User: I'm looking at a nanobody posed on the DUF3253 domain-containing protein from Cyclobacteriaceae. Which surface of the target does it cover? Numbering runs sequentially along each chain.
Target: MSVEVLRTAIMDFCRRRKKKTFCPSEVVRQLFPQDWELFMPDIREEMMQMYREGLIELTQKGNPIDPNQNPGGPVRISGLAKPK
Starting binder: QVQLVETGGGLVQPGGSLRLSCAASGFQFDRVIAGWARQVPGKGLEWVSYIFPDGFIFYQDSVKGRFTISRDNAKSTVYLQMNSLKPEDTAVYYCATISYFKGKYRLQYSWGQGTQVTVSS

This is the structural model for those sequences.
Amino acid sequence: MSVEVLRTAIMDFCRRRKKKTFCPSEVVRQLFPQDWELFMPDIREEMMQMYREGLIELTQKGNPIDPNQNPGGPVRISGLAKPK
Amino acid sequence: QVQLVETGGGLVQPGGSLRLSCAASGFQFDRVIAGWARQVPGKGLEWVSYIFPDGFIFYQDSVKGRFTISRDNAKSTVYLQMNSLKPEDTAVYYCATISYFKGKYRLQYSWGQGTQVTVSS
Repeated sequence: MSVEVLRTAIMDFCRRRKKKTFCPSEVVRQLFPQDWELFMPDIREEMMQMYREGLIELTQKGNPIDPNQNPGGPVRISGLAKPK
Repeated sequence: QVQLVETGGGLVQPGGSLRLSCAASGFQFDRVIAGWARQVPGKGLEWVSYIFPDGFIFYQDSVKGRFTISRDNAKSTVYLQMNSLKPEDTAVYYCATISYFKGKYRLQYSWGQGTQVTVSS
């Protein structure tokens, strides 16, 4: 388990939202309510690292993101879904 | 000068309880995330629990229902009540705070010196 509060917060959101997706901005709004915008680059970097490690799912416009590419624009985070 | 001082560690038998305290000085405590991480022998450092300024709380799954974090902003203190202790809870427990400085765009982690908790029959 990483000692990184952003990673831990993302995982906590995944647990609380179950199968529902959420925006990375929701996480930093919780952590840093007065200055959340300043941490958008940090949370996006952490979410991509977690995705490449296979810890979460990321989608953009409903489609899975290529883990070898950095997405342009908004993305949605969710916990791991079982294969269907 | 930011200082974090942990107290309350020790040796207990399985099933026992300990209460950790961390007194902070040198900064505004009510604006930071405060919490506890632990260094388990043979493993890396891991978050146990932390509490946000707005009162939101995280617990690691292995401690949910057994540990309770709280904060007293007037005393600049964070607490960890540890009940139903197990041998796998044996670790050095570190108090931590997480803050940032406007205009610096960087998370600032401050750590205590750690307090040993040993759970052994």

Expert: It covers the target's N-terminal stretch, the helix that follows, and a second region from Gln30 to Pro41. Much of this is greasy: Val3, Val5, Leu31, Phe32, Leu38 and Phe39. Polar and charged groups, including Glu4, Arg15 and Asp35, sit among them. The binder's framework residues Leu45, Trp47 and Trp111 rest on Val3. Its CDR2 reaches Val5, Thr8, Gln30 and Leu31, and its CDR3 spans Val5, Phe32, Asp35, Leu38 and Phe39. The structures are computed, and so is every effect I report, which reflects how a structure prediction model scores the interface; nothing here is measured. Whether any of these designs really binds is unknown.

User: Start with CDR1. Does isoleucine 33 to leucine render the binder less effective at binding the target?

Expert: Yes, it is predicted to be less effective. Ile33 has no steady target contact in the reference, and the model can't place Leu33 with confidence. The two side chains are equally greasy and differ only in shape, so the contacts don't explain the drop. The reference keeps Ile33.

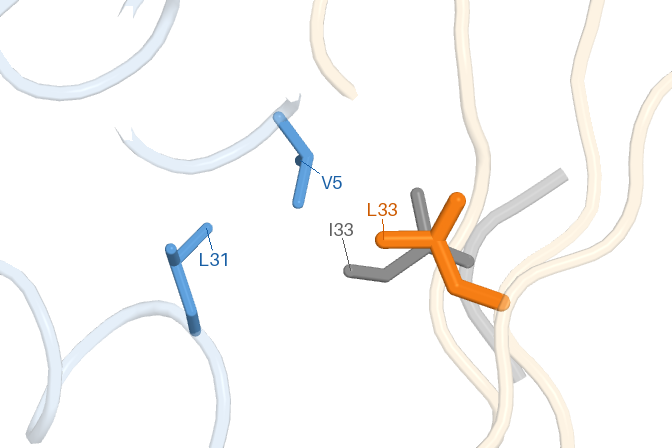
Isoleucine 33 to leucine, old side chain gray and new one orange, near the target's Val5 and Leu31 in blue. Dashes in these pictures mark polar contacts in a single prediction; a bond that most other predictions lack is treated as absent in the text.

User: Next, four swaps together: phenylalanine 58 to tyrosine in CDR2, and in CDR3 tyrosine 100 to glutamate, tyrosine 105 to alanine and leucine 107 to tyrosine. Any binding penalty?

Expert: Yes, a predicted penalty. In the reference, Phe58 lies on the target's Thr8, Tyr105 on Leu38 and Pro41, and Leu107 on Phe39. Tyr100 touches Phe32, Asp35 and Phe39, and hydrogen-bonds to Asp35. None of the four replacements gets a reliable placement. Glu100 would bring negative charge towards Asp35, which may hurt, but the step can't separate the four. The reference is unchanged.

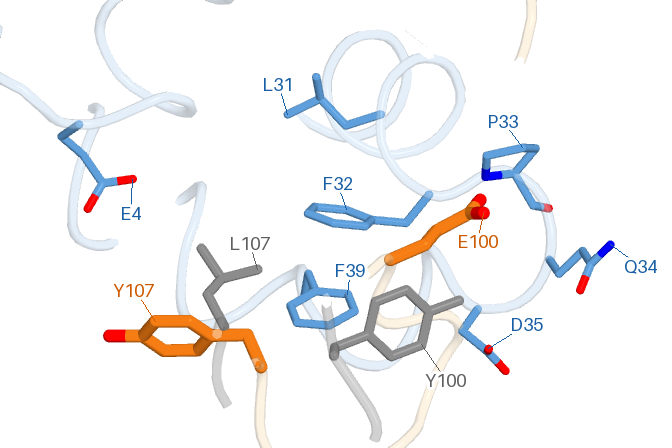
Leucine 107 to tyrosine and tyrosine 100 to glutamate, laid onto the earlier design's pose, with the target's Phe32, Asp35 and Phe39 among the residues drawn.

User: Is the interaction with the target likely to be reinforced by phenylalanine 56 to tyrosine, phenylalanine 58 to leucine, tyrosine 105 to glutamate and leucine 107 to proline?

Expert: No, the model expects it to be undermined. Phe56 starts out against the target's Gln30, while the other three hold the contacts just described. The variant's pose is too uncertain to show what replaces them. One possible factor is Glu105, which puts a charge where Tyr105 met greasy Leu38 and Pro41. No single swap can be blamed, and the reference stands.

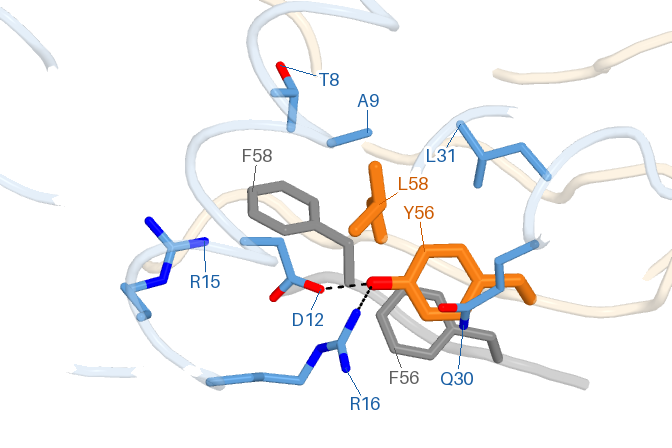
Phenylalanine 56 to tyrosine and phenylalanine 58 to leucine, with the target's Thr8, Asp12, Arg16 and Gln30 among the residues drawn.

User: Do phenylalanine 52 to tyrosine, aspartate 54 to threonine, tyrosine 100 to isoleucine and tyrosine 109 to asparagine, made together, render the binder less effective?

Expert: Yes, less effective, by prediction. Phe52 packs against the target's Leu31, and Asp54 only grazes Gln30. Tyr109 hydrogen-bonds to Glu4 and to the backbone of Val5. The new side chains have no dependable positions. Isoleucine's side chain can't form the hydrogen bond that Tyr100 makes to Asp35, which may contribute, though the four effects remain tangled. The reference carries on as before.

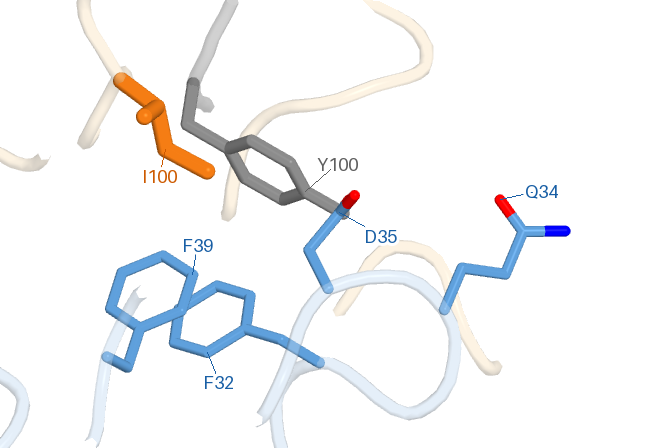
Tyrosine 100 to isoleucine, with the target's Phe32, Gln34, Asp35 and Phe39.

User: Any binding penalty from tyrosine 109 to tryptophan alone?

Expert: Yes, the model predicts a penalty, and here a single swap accounts for it. Tyr109 is the CDR3 residue bonded to the target's Glu4 and the backbone of Val5. Trp109 has no trustworthy pose. Tryptophan is bulkier and lacks the hydroxyl, so it probably can't stand in for tyrosine here. Tyr109 stays in the reference.

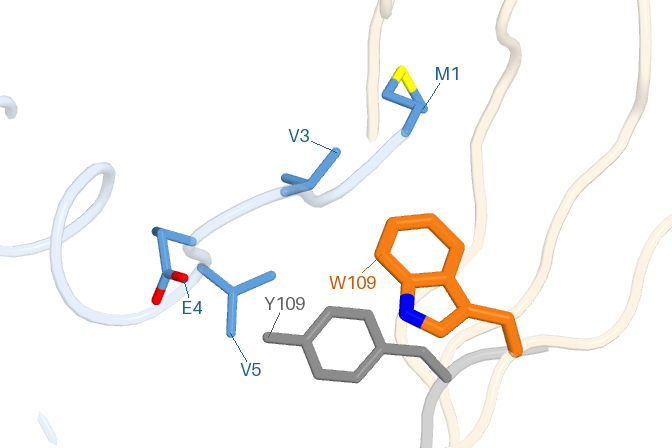
Tyrosine 109 to tryptophan, with the target's Met1, Val3, Glu4 and Val5.

User: Is the interaction likely to be reinforced by phenylalanine 52 to threonine?

Expert: Yes, strongly reinforced, according to the prediction. Thr52 still packs on the target's Leu31, and the binder's Ile33 and Tyr50 now join it there. Arg31 gains a salt bridge with Asp35. In exchange, Tyr50 leaves Thr8, and Tyr100 gives up Asp35 to rest on Leu38 and Phe39. My inference is that the smaller side chain leaves neighbors room around Leu31. The reference now carries Thr52.

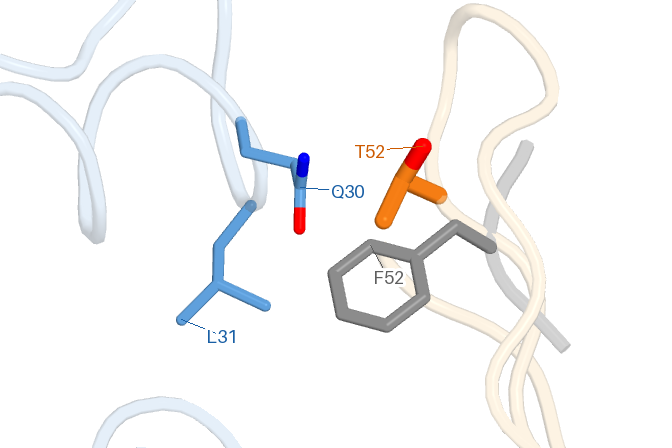
Phenylalanine 52 to threonine, with the target's Gln30 and Leu31.

User: In that new reference, does tyrosine 100 to phenylalanine render the binder less effective?

Expert: No; it is predicted to be about equally effective. Both side chains pack on the target's Leu38 and Phe39. The swap removes only a hydroxyl, which had already lost its hydrogen bond to Asp35, so the aromatic ring is probably what counts. With no gain, the reference keeps Tyr100.

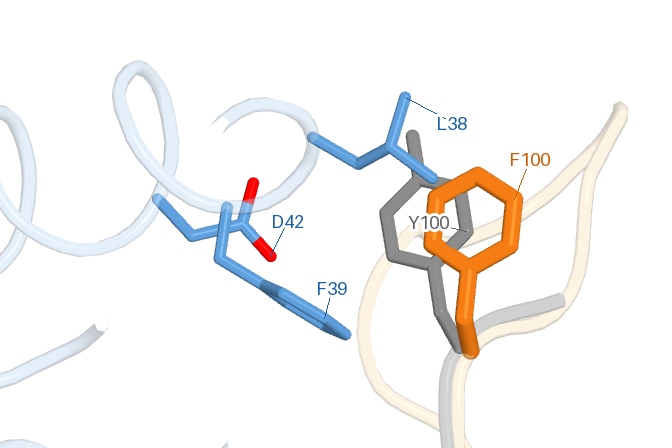
Tyrosine 100 to phenylalanine, with the target's Leu38, Phe39 and Asp42.

User: Any binding penalty from phenylalanine 56 to leucine?

Expert: Yes, a penalty is predicted. Phe56, in CDR2, now packs on both Arg16 and Gln30 of the target, and Leu56 keeps only Gln30. The lost Arg16 contact is the visible difference, but that doesn't prove it is the cause. Phe56 remains in the reference.

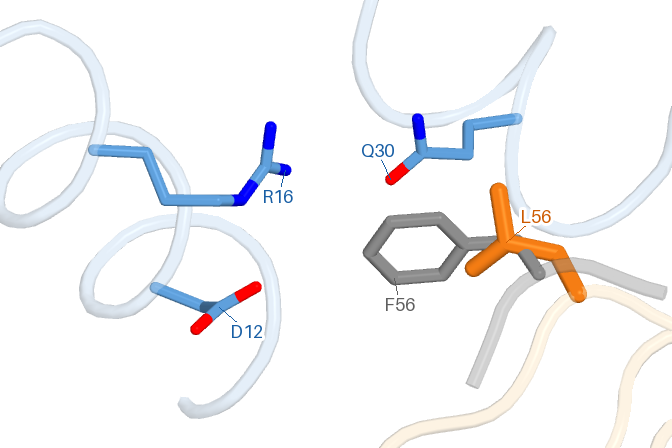
Phenylalanine 56 to leucine, with the target's Asp12, Arg16 and Gln30.

User: Go back to isoleucine 33 to leucine, now with Thr52 present. Is the interaction likely to be reinforced?

Expert: Yes, the model now expects reinforcement. Ile33 touches the target's Leu31 and Phe32; Leu33 keeps both and adds Val5, while the binder's Leu107 lets go of Phe32. The extra greasy contact plausibly helps. The same swap scored worse beside Phe52, so its value seems to depend on its surroundings. The reference now has Leu33 and Thr52.

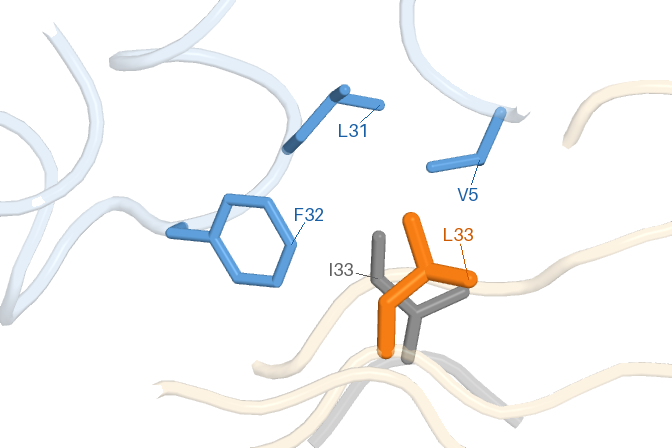
Isoleucine 33 to leucine beside Thr52, with the target's Val5, Leu31 and Phe32.

User: Does phenylalanine 101 to serine, in CDR3, render the binder less effective?

Expert: No; the prediction is about level. Neither side chain has a steady target contact. Elsewhere, Trp47 gains Thr8 and Leu107 regains Phe32, while Arg106 loses a salt bridge with Glu45 and Leu107's backbone loses a hydrogen bond to Asp42. These shifts may simply offset one another. Phe101 stays in the reference.

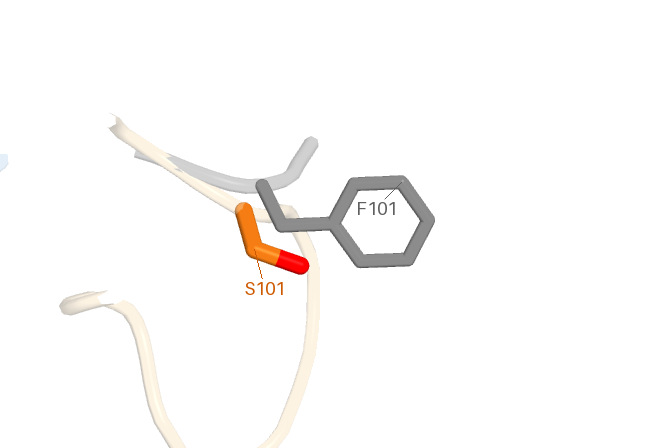
Phenylalanine 101 to serine, with no target residue close enough to be drawn.

User: Any binding penalty from leucine 33 to phenylalanine, aspartate 54 to proline, phenylalanine 56 to leucine and tyrosine 109 to valine?

Expert: Yes, a large predicted penalty. The reference has Leu33 among the target's Val5, Leu31 and Phe32, Asp54 against Pro33, and Phe56 on Arg16 and Gln30. Tyr109 holds its two hydrogen bonds and also packs on Val5. The variant's arrangement can't be trusted in detail. Valine's side chain can't hydrogen-bond, a likely handicap at 109, but the other swaps may share the blame. The reference holds.

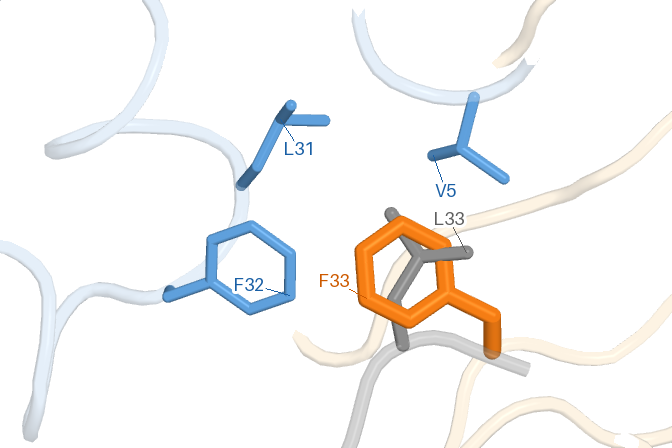
Leucine 33 to phenylalanine, with the target's Val5, Leu31 and Phe32.

User: Is the interaction likely to be reinforced by arginine 31 to asparagine, phenylalanine 56 to tyrosine, tyrosine 100 to aspartate and arginine 106 to aspartate?

Expert: No, the prediction is that it is badly undermined. Arg31 hydrogen-bonds to the target's Gln34 and forms a salt bridge with Asp35; Arg106 pairs with Asp42 and Glu45. The new side chains can't be located reliably. Swapping positive for negative charge near acidic residues probably causes repulsion, although Phe56 and Tyr100 changed too. The reference is retained.

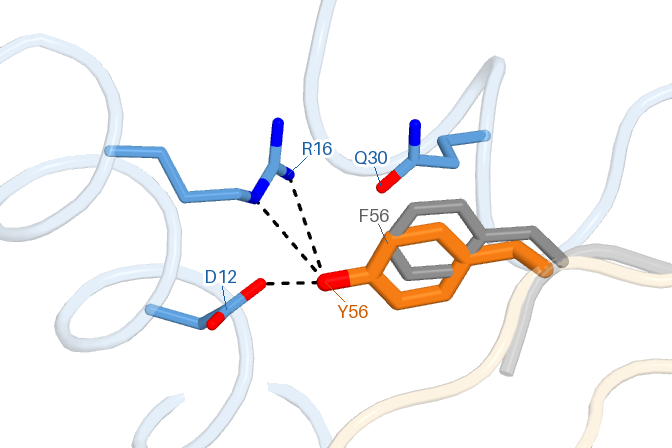
Phenylalanine 56 to tyrosine, with the target's Asp12, Arg16 and Gln30.

User: Does glutamine 28 to threonine, in CDR1, render the binder less effective?

Expert: No; equally effective, as far as the model can tell. Neither residue has a steady contact with the target. Phe56 loses its packing on Arg16 without a noticeable cost, which suggests that this contact isn't essential. Gln28 stays in the reference.

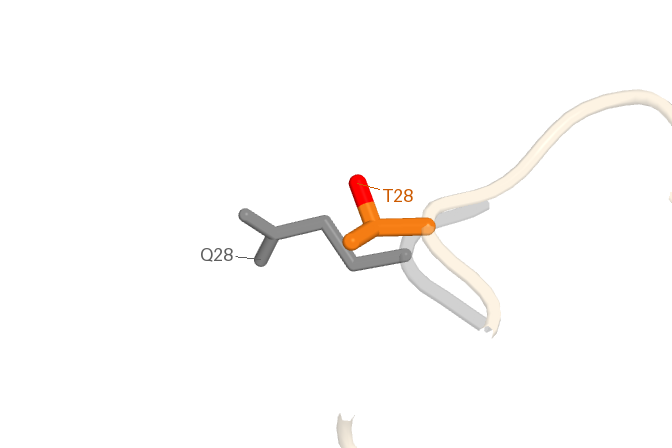
Glutamine 28 to threonine, with no target residue close enough to be drawn.

User: Any binding penalty from alanine 34 to valine, isoleucine 98 to valine, phenylalanine 101 to serine and tyrosine 105 to arginine?

Expert: None; the model predicts a bonus. Val98 keeps Ile98's contacts with the target's Val5 and Phe32. Positions 34, 101 and 105 have no steady contact before or after. Leu107 gains packing on Asp42, while Arg106 loses its salt bridges with Asp42 and Glu45. Serine 101 alone made no real difference earlier, but the other three were never separated, and the contacts don't settle the cause. All four swaps enter the reference.

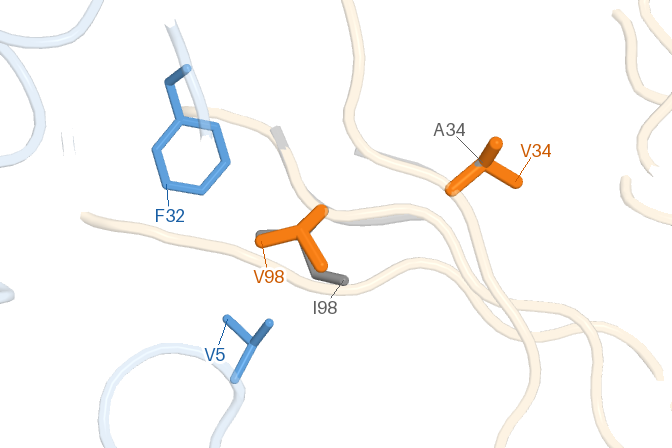
Isoleucine 98 to valine and alanine 34 to valine, with the target's Val5 and Phe32.

User: Is the interaction likely to be reinforced by phenylalanine 56 to valine?

Expert: No, it is likely left as is, by prediction. Val56 keeps the target's Gln30 but loses Arg16. Leucine showed the same contact pattern in an earlier reference and scored worse, so these contacts don't explain the difference. Phe56 stays.

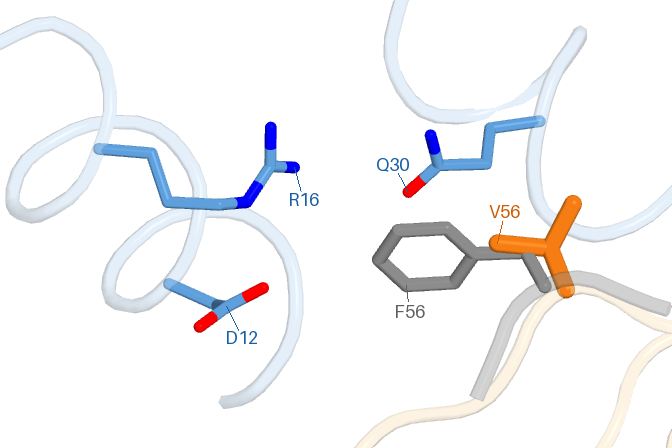
Phenylalanine 56 to valine, with the target's Asp12, Arg16 and Gln30.

User: Do tyrosine 50 to glutamate, threonine 52 to asparagine, aspartate 54 to phenylalanine and phenylalanine 58 to histidine render the binder less effective?

Expert: Yes, far less effective, the model predicts. Tyr50 packs on the target's Val5 and Leu31, Thr52 on Leu31, Asp54 on Pro33, and Phe58 on Thr8 and Asp12. No replacement settles into a credible position. A charged Glu50 suits greasy Val5 and Leu31 poorly, a plausible factor among four. The reference is untouched.

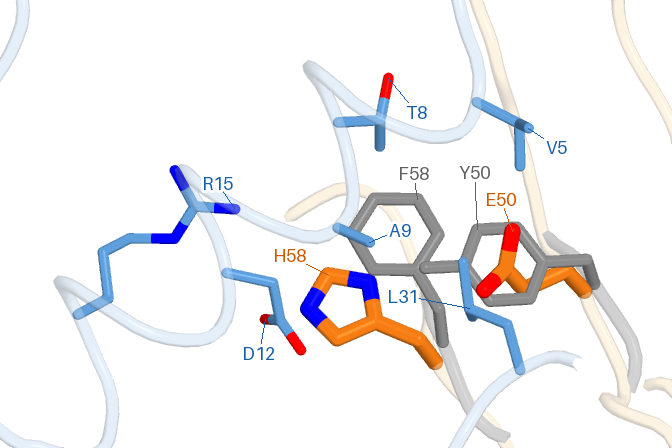
Tyrosine 50 to glutamate and phenylalanine 58 to histidine, laid onto the earlier design's pose, with the target's Val5, Thr8, Asp12 and Leu31 among the residues drawn.

User: Any binding penalty from aspartate 54 to phenylalanine, phenylalanine 56 to tyrosine, phenylalanine 58 to serine and serine 99 to asparagine?

Expert: Yes, a heavy one by prediction. The first three positions hold the CDR2 contacts already described, and Ser99 makes only slight contact with the target's Phe39. The model is unsure where the new side chains go. Serine is much smaller than phenylalanine and may leave Thr8 and Asp12 poorly covered, but the step doesn't isolate it. The reference stays put.

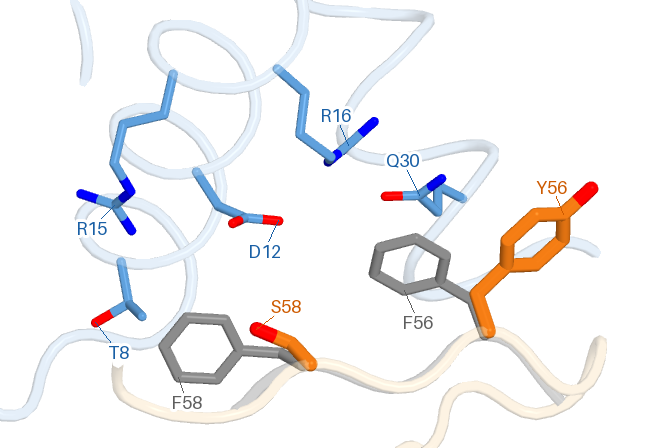
Phenylalanine 56 to tyrosine and phenylalanine 58 to serine, laid onto the earlier design's pose, with the target's Thr8, Asp12, Arg16 and Gln30 among the residues drawn.

User: So which design comes out best overall, and what does this target want from a binder?

Expert: The best is the reference carrying Leu33, Val34, Thr52, Val98, Ser101 and Arg105, predicted to be far better than the start.
Final binder: QVQLVETGGGLVQPGGSLRLSCAASGFQFDRVLVGWARQVPGKGLEWVSYITPDGFIFYQDSVKGRFTISRDNAKSTVYLQMNSLKPEDTAVYYCATVSYSKGKRRLQYSWGQGTQVTVSS

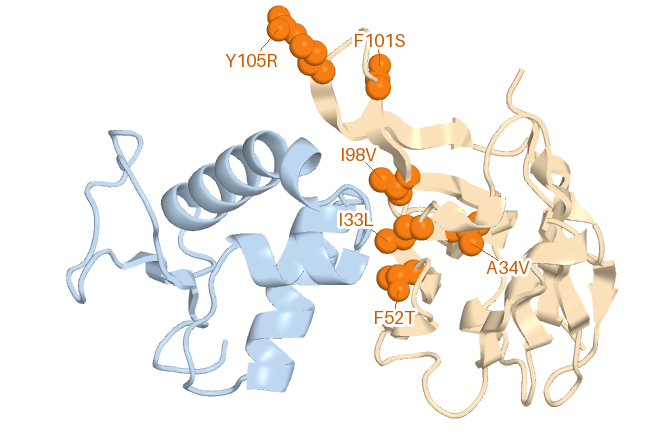
The whole final complex, target pale blue and binder pale orange, with the side chains that differ from the start as orange spheres.

The predictions favor greasy side chains of fitting size around the target's Val5, Leu31 and Phe32: Leu33, Tyr50 and Val98, with compact Thr52 beside them. Thr52 has the clearest support, and Leu33 helped only once it was there.

Tyr109 looks worth keeping for its bonds to Glu4 and the backbone of Val5, since tryptophan alone scored worse. Position 100 favors an aromatic ring on Leu38 and Phe39, with tyrosine and phenylalanine about equal. Arg31 suits Asp35 and Gln34, and Leu107 suits Leu6 and Phe39. Phe58 covers Thr8 and Asp12. Position 56 is less clear: phenylalanine and valine score alike, while leucine did worse in an earlier reference.

What to avoid is less certain, because most of those swaps came in groups. The predictions advise against acidic residues at 50, 100 and 106, and against replacing Asp54, Phe58 or Leu107 without testing each change alone. Positions 28 and 101 seem tolerant. Leu45, Trp47 and Trp111 cover Val3 throughout, but were never varied.